A glutamate on a β-strand of the archease from Candidatus Bipolaricaulota anchored this site, with serine, lysine, leucine and tyrosine side chains of the starting nanobody gathered around it.

Target sequence: MMPYEILEHEADAGVRGIGSSLEEAFCEAARGMFSLMVDLEEVRPERAVPVAVEAETLEVLFVSWLGELLALRDLEGMVFSQFEVKIKKADGGWALEGKAYGEPLDPARHKPAVEVKAATYYGVKVGKDDGRYIAQCVVDL

Starting nanobody: QLQLVESGGGLVQAGGSMRLSCAASRNIYAISMGWHRQAPGKQRELVAKILKTYIKYADSVKGRFTISRDNTKNTVYLQMNSLKVEDTAVYYCAAIRILDDEEYWGQGTQVTVSS

Backbone model:
């Protein structure tokens, strides 16, 4: 089974990360999101960009995670293909720290496709499902 | 290494206001920064924290205290309004990094609210 899936949604798209941990599910959802925008196999994970987000719930944390990656894409002019994160419960909420690995966008090699404009709360689900962790939501194209 | 230095504490009358500052030794924009306090005989508790635009307050200070930062000065502030005697405590600036399992704490600044 692939660690991530692209879910069909009319004018937008659903992304779902699947893993043996919340961290893995978050990372695979991020890979799924970037796979919509670029040829993910062509994105070299050569440069690390630090990421940190906090939220009151796992669902908000997940949407914020994807949103921060989109903000970093824009700020750094990069696309990302690999991710590592640590997620901890903190002060009655949740904290995530990690790194996104990628390189500056190269239109000829990365073959940009659709743009993801935002991660949304539509269809958001984070938790254990059928013995595995999932993290999913709809992203705006 | 991250070094944190608090300032701005002191004595204030109930109902009054006070602003605490926490100077950091490096850029803090992408670091979760917070204020904690410890009253005599009590456990240290979170007062407020900030990461980029995410802000969280303890219920006991919500509406009275405001956390903010100035990234050009690498400084986090705690504006404390409508102070109560029960706000009396040593206030600590903190940065907690979950990737490193590291906690960085200042030495604390005393706030005393008199009736």
């Amino acid at each position: 089974m692939m660690p991530y899936e692209i879910l069909e949604h009319e004018a937008d798209a659903g992304v779902r990360g699947i893993g043996s941990s919340l961290e893995e599910a978050f990372c695979e959802a991020a890979r799924g999101m970037f796979s919509l925008m670029v040829d993910l196999e062509e994105v070299r994970p050569e440069r690390a960009v630090p990421v940190a987000v906090e939220a009151e719930t796992l669902e908000v944390l997940f949407v914020s995670w994807l949103g921060e990656l989109l903000a970093l894409r824009d700020l750094e002019g990069m696309v990302f293909s690999q991710f590592e994160v640590k997620i901890k419960k903190a002060d009655g909420g949740w904290a995530l720290e990690g790194k996104a690995y990628g390189e500056p966008l190269d239109p000829a090699r990365h073959k940009p496709a659709v743009e993801v404009k935002a991660a949304t709360y539509y269809g958001v689900k984070v938790g254990k499902d059928d013995g595995r962790y999932i993290a999913q939501c709809v992203v705006d194209l | 290494q991250l070094q944190l230095v608090e300032s701005g504490g002191g004595l204030v009358q109930a109902g009054g206001s006070m602003r605490l500052s926490c100077a950091a030794s490096r850029n803090i924009y992408a670091i979760s920064m917070g204020w904690h306090r410890q009253a005599p005989g009590k456990q240290r508790e979170l007062v407020a924290k900030i990461l980029k635009t995410y802000i969280k307050y303890a219920d006991s200070v919500k509406g009275r205290f405001t956390i903010s930062r100035d990234n050009t000065k690498n400084t986090v502030y705690l504006q404390m309004n409508s102070l109560k005697v029960e706000d009396t405590a040593v206030y600590y600036c903190a940065a907690i990094r979950i990737l490193d399992d590291e906690e960085y704490w200042g030495q604390g600044t005393q706030v005393t609210v008199s009736s």

Every structure and outcome here was computed, and none was measured in a laboratory. Numbering runs sequentially along each chain, without an antibody scheme, and all mutations were in the binder.

That glutamate, target Glu54, lay on a largely acidic surface with Glu56, Glu68, Asp91 and Glu97. The binder's CDR2 met this surface with lysines, while its CDR3 lay along the strand carrying target Glu97.

## Mutant 1

Tyr54→Phe in CDR2 was paired with Ile96→Val in CDR3. The tyrosine had rested against target Glu54 and Ala55 and hydrogen-bonded to Glu56, while the isoleucine had grazed target Glu97. The prediction was essentially unchanged, and the starting design was retained. Phe54 kept the packing without the hydrogen bond, and Val96 made no lasting contact.

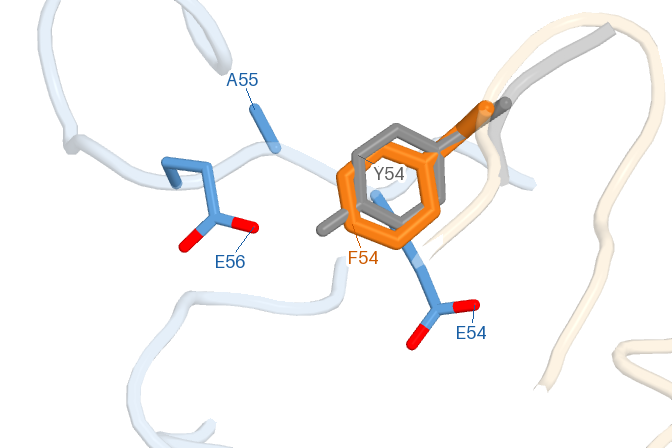
Tyr54→Phe, with the old side chain in gray, the new in orange, and target Glu54, Ala55 and Glu56 in blue. In every panel, a dashed line is a polar contact in that particular model; the text goes by what most predictions agree on, which may be fewer bonds.

## Mutant 2

Tyr54→Phe returned alongside Ala30→Asn, at a CDR1 position that had brushed target Ala52. This pair came out far ahead in the prediction and became the best design so far. Asn30 settled against target Ala52, and Phe54 lay across target Glu54, Ala55 and Glu56. Fuller contact at position 30 was a plausible cause, though this mutant alone could not establish it.

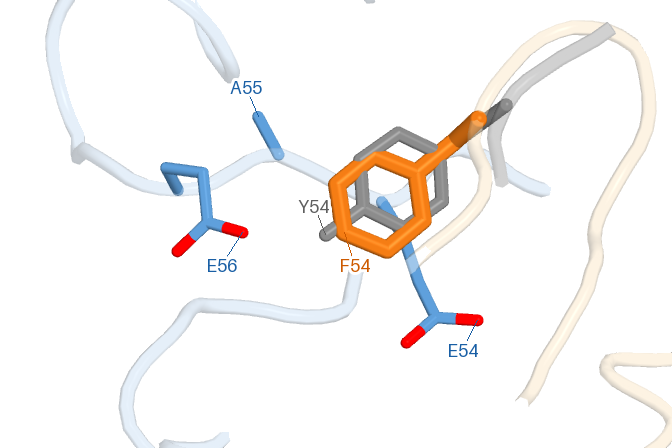
Tyr54→Phe beside target Glu54, Ala55 and Glu56.

## Mutant 3

Lys52→Gly was combined with the reversal Phe54→Tyr. Lys52 had formed a salt bridge with Glu68, on a target helix, and a hydrogen bond to the target's Ala52 backbone. A much weaker binder was expected. Tyr54 regained its bond to target Glu56, but Gly52 held nothing, suggesting that the lysine's contacts were missed.

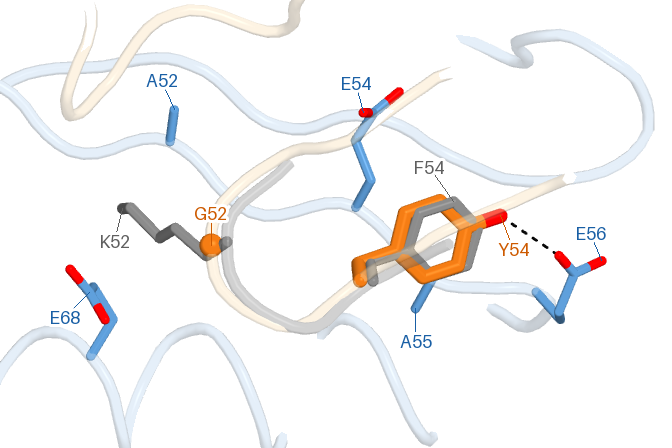
Phe54→Tyr and Lys52→Gly with target Ala52, Glu54, Glu56 and Glu68.

## Mutant 4

Phe54→Tyr alone altered the ring lying over target Glu54, Ala55 and Glu56. It came out about level in the prediction, so Phe54 stayed. The restored hydrogen bond to target Glu56 apparently added little. With the two rings interchangeable, mutant 2's gain could be traced to Asn30, and mutant 3's loss to the removal of Lys52.

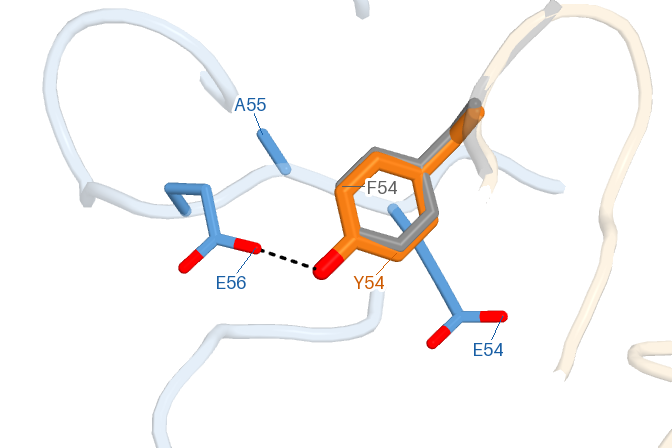
Phe54→Tyr against target Glu54, Ala55 and Glu56.

## Mutant 5

Ser32→Phe and Leu99→Pro came together. Ser32 had hydrogen-bonded to target Glu54, and the Leu99 backbone to target Lys86 and Glu97. The pair was predicted to destabilize the complex severely, and no reliable binding arrangement emerged. Proline lacks the amide hydrogen used in strand pairing, and phenylalanine may have crowded the serine's space, so either could have been responsible.

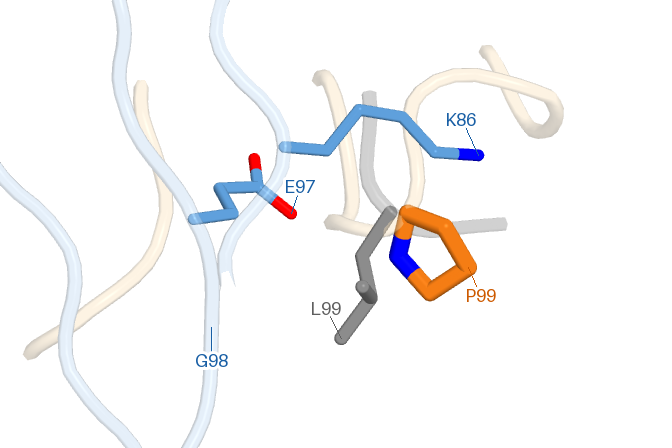
Leu99→Pro, laid onto the earlier design's pose, near target Lys86, Glu97 and Gly98.

## Mutant 6

Ile98→Leu reshaped a CDR3 residue that had nestled against target Lys88, Ala95, Leu96 and Glu97, with backbone bonds to Lys86 and Glu97. The mutation was expected to reduce affinity. Leu98 lost touch with target Lys86 and Lys88, and binder Lys56 lost its salt bridge to target Glu56. Isoleucine's β-branched shape probably mattered beyond its hydrophobicity.

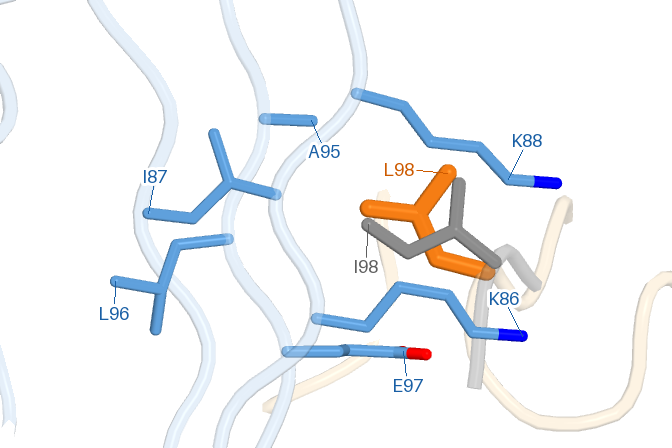
Ile98→Leu among target Lys86, Lys88, Ala95, Leu96 and Glu97.

## Mutant 7

Arg97→His replaced the binder's salt-bridge partner for target Glu97. The mutant came out behind in the prediction. Histidine only skimmed that glutamate, presumably because it is shorter and mostly uncharged, and binder Lys49 and Lys56 also lost contacts.

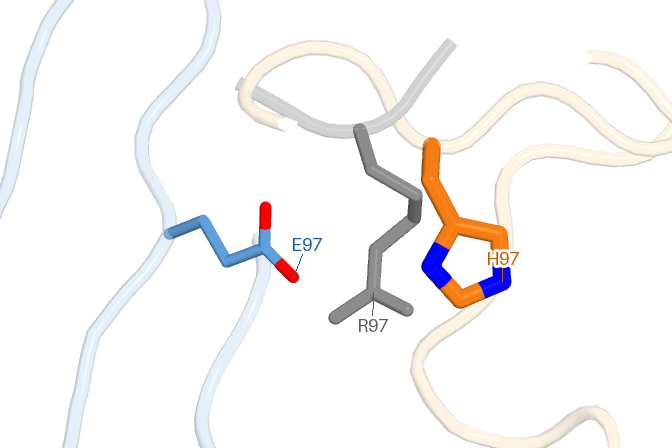
Arg97→His facing target Glu97.

## Mutant 8

Ser32→Arg changed the serine bonded to target Glu54, and Asp100→Glu changed a residue with no consistent partner. Together they were expected to make a weaker binder. Arg32 gained a salt bridge to target Glu54, but binder Leu51 lost its contact there, and Glu100 sat close to target Glu97. Crowding, charge repulsion or both may have outweighed the new bridge.

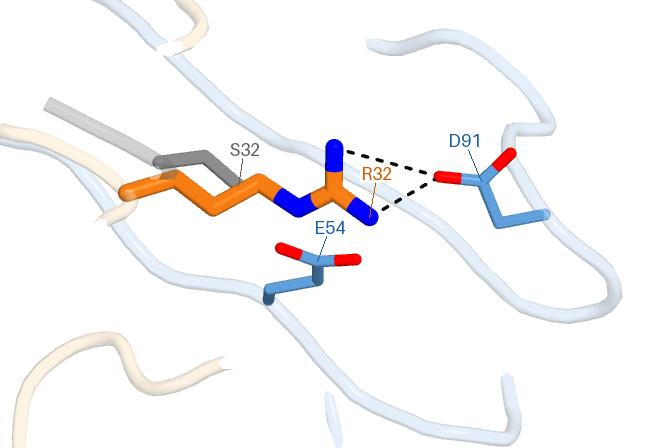
Ser32→Arg with target Glu54 and Asp91.

## Mutant 9

Tyr29→Lys accompanied Ile98→His. Tyr29 had lightly touched target Glu68, while Ile98 had lain against target Lys88 and Ala95 through Glu97. Predicted affinity fell sharply. Lys29 found no stable partner, and His98 had only packing with target Ala95 and a backbone bond to Lys88. Poorer hydrophobic fit was a likely factor, although the mutations were not separated.

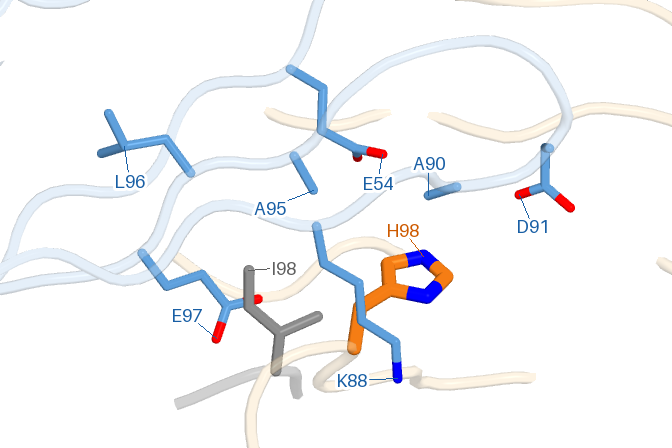
Ile98→His amid target Glu54, Lys88, Ala95, Leu96 and Glu97.

## Mutant 10

Leu51→Phe enlarged the CDR2 side chain seated on target Ala52, Val53 and Glu54. This mutant fell far behind in the prediction and could not be placed on the target with confidence. The rigid ring may have been too bulky for such a close approach to the strand.

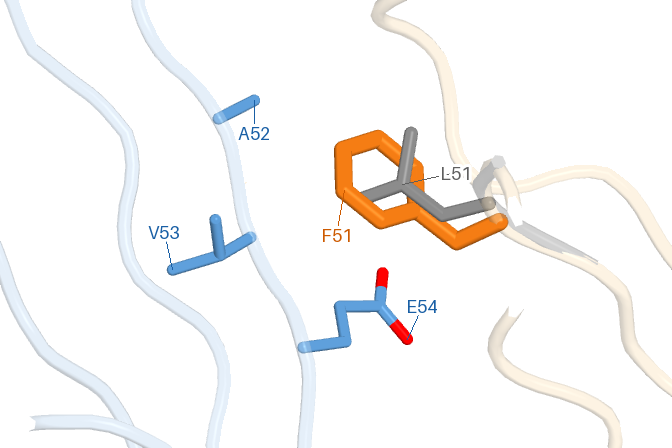
Leu51→Phe over target Ala52, Val53 and Glu54.

## Mutant 11

Leu99→Trp changed a residue that had made backbone bonds to target Lys86 and Glu97 but had leaned only on Glu97. The mutation was expected to enhance affinity, and it joined Asn30 and Phe54 in the best design so far. Trp99 kept those bonds and spread across target Glu84, Val85, Lys86, Glu97, Gly98 and Lys99. Its broad indole probably covered sheet surface that leucine could not reach.

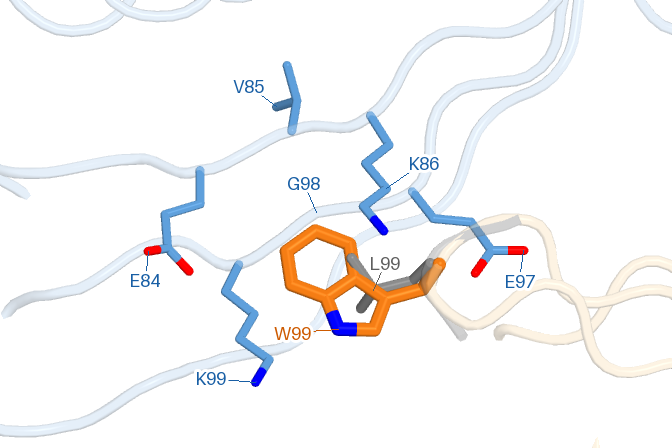
Leu99→Trp with target Glu84 through Lys86 and Glu97 through Lys99.

## Mutant 12

Lys49→Asn replaced the CDR2 lysine that had bridged target Glu54 and Asp91. The complex was predicted to be greatly destabilized. Asn49 managed only a hydrogen bond to target Glu54, and binder Lys56 lost its salt bridge too. The space between these carboxylates seemed to call for a long, positively charged side chain.

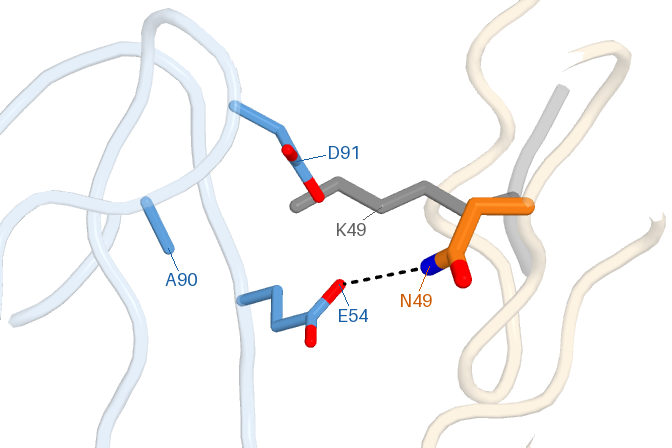
Lys49→Asn near target Glu54, Ala90 and Asp91.

## Mutant 13

Lys56→Tyr was paired with Ile98→Asn. Lys56 had linked target Glu56 and the Asp91 backbone, and Ile98 had covered the patch around target Ala95. Affinity was expected to drop. Tyr56 touched target Gly92 instead, and Asn98 held only target Glu97. Lost charge and lost hydrophobic contact could both have contributed, despite new hydrogen bonds elsewhere.

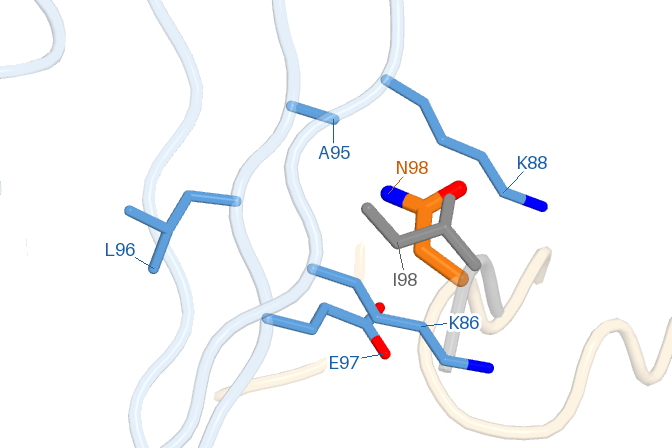
Ile98→Asn beside target Lys88, Ala95, Leu96 and Glu97.

## Mutant 14

Asn30→Gly came with Trp99→Leu. In the best design so far, Asn30 had only brushed target Pro50, Val51 and Ala52, while Trp99 had spanned neighboring target strands. The prediction put this mutant far behind. Leu99 retreated to target Glu97, Gly30 grazed target Ala52, and binder Lys52 lost contacts. Undoing the tryptophan's gain likely explained part of the fall, and glycine may also have loosened CDR1.

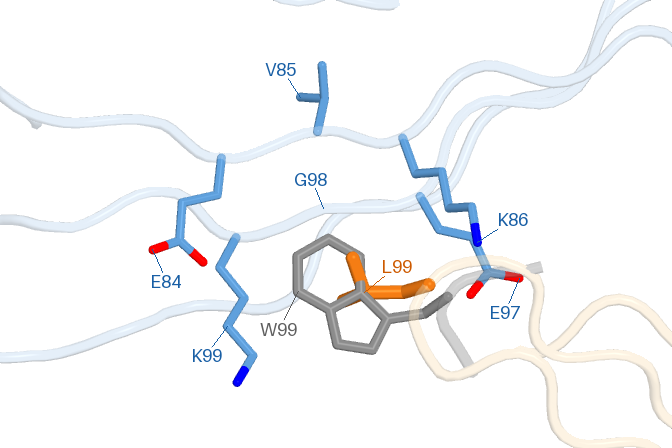
Trp99→Leu with target Glu84 through Lys86 and Glu97 through Lys99.

## Mutant 15

Ser32→Tyr and Ile98→Trp put aromatic rings in place of the serine at target Glu54 and the isoleucine over target Ala95 through Glu97. The result was expected to be a far weaker binder, and its modelled placement was unreliable. Either ring might have been too large for its position.

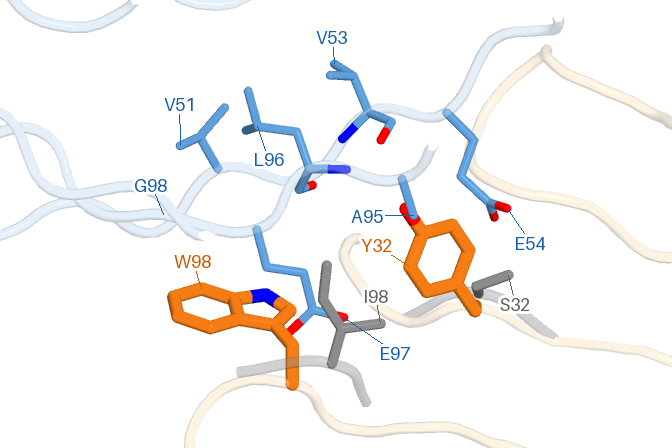
Ile98→Trp and Ser32→Tyr, laid onto the earlier design's pose, near target Val53, Glu54, Ala95 and Glu97.

## Mutant 16

Ile98→Glu introduced a charge where isoleucine had met target Lys88 and Ala95 through Glu97. It was predicted to destabilize the complex strongly. Glu98 touched target Ala95 and made a backbone bond to Lys88, but sat near the like charge of target Glu54. Binder Lys49 also lost its bridge to target Asp91. Repulsion probably compounded the lost packing.

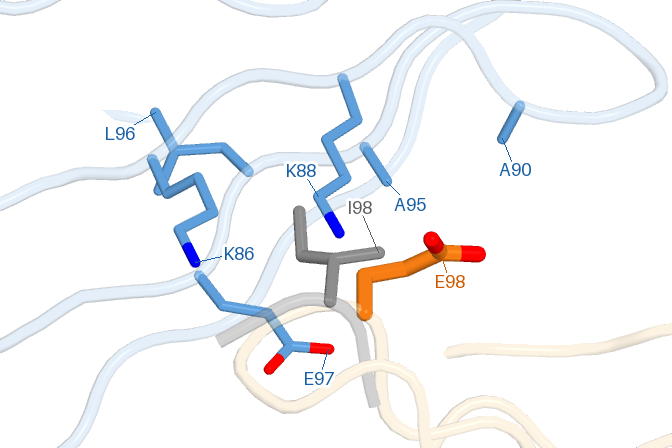
Ile98→Glu among target Lys88, Ala90, Ala95 and Glu97.

## Mutant 17

Tyr29→Gln replaced a CDR1 ring in glancing contact with target Glu68. Weaker binding was predicted. Gln29 made no persistent contact, and binder Lys52 no longer rested against that glutamate. The tyrosine's own contact hardly explained the loss, though it may have helped position the lysine.

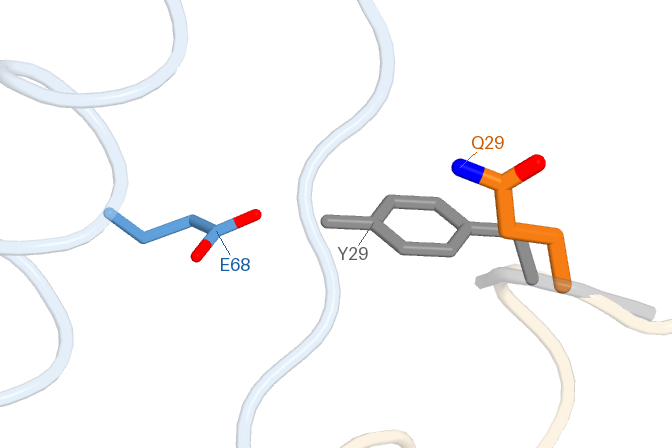
Tyr29→Gln near target Glu68.

## Mutant 18

Leu51→Arg placed a positive charge where leucine had lain on target Ala52, Val53 and Glu54. A large reduction in affinity was expected, and no dependable pose was found. Together with the phenylalanine result, this suggested that a compact hydrophobic fit mattered more here than matching the nearby acid.

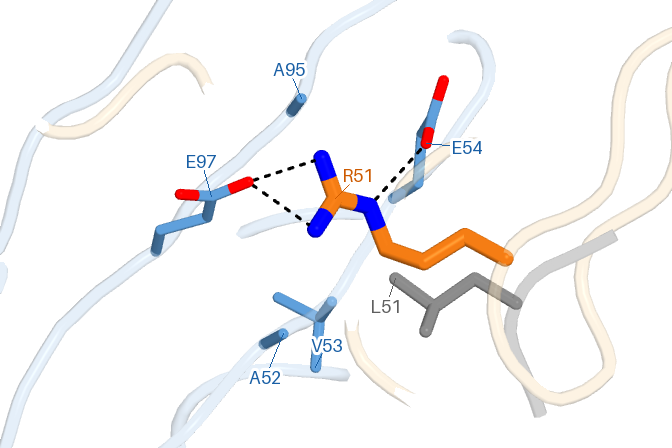
Leu51→Arg with target Ala52, Val53, Glu54, Ala95 and Glu97.

## The design and the site

The best design overall was mutant 11, which carried Ala30→Asn, Tyr54→Phe and Leu99→Trp. It came out far ahead of the start in the prediction, with a confidently modelled interface.

Final nanobody: QLQLVESGGGLVQAGGSMRLSCAASRNIYNISMGWHRQAPGKQRELVAKILKTFIKYADSVKGRFTISRDNTKNTVYLQMNSLKVEDTAVYYCAAIRIWDDEEYWGQGTQVTVSS

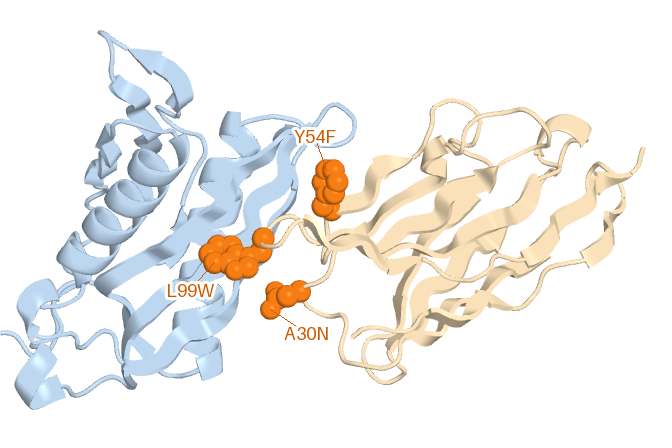
The final complex, with the target in pale blue, the binder in pale orange, and side chains that differ from the start as orange spheres.

The predictions favored positive binder side chains facing the target's acids: Lys49 between Glu54 and Asp91, Lys52 at Glu68, and Arg97 at Glu97. Binder Lys56 at target Glu56 fitted this pattern but was never changed alone. Packing favored a particular shape at each binder position, with leucine at 51, isoleucine at 98 and a broad tryptophan at 99, along with the backbone bonds from CDR3 to the target sheet. In CDR1, Asn30 was preferred to alanine and Tyr29 to glutamine, while CDR2 position 54 accepted phenylalanine or tyrosine.

The predictions argued against removing those positive charges, enlarging Leu51, or replacing Ile98, particularly with an acid near target Glu54. Bulky residues at binder position 32, proline at 99 and glutamate at 100 also looked unfavorable, though each appeared only alongside another mutation.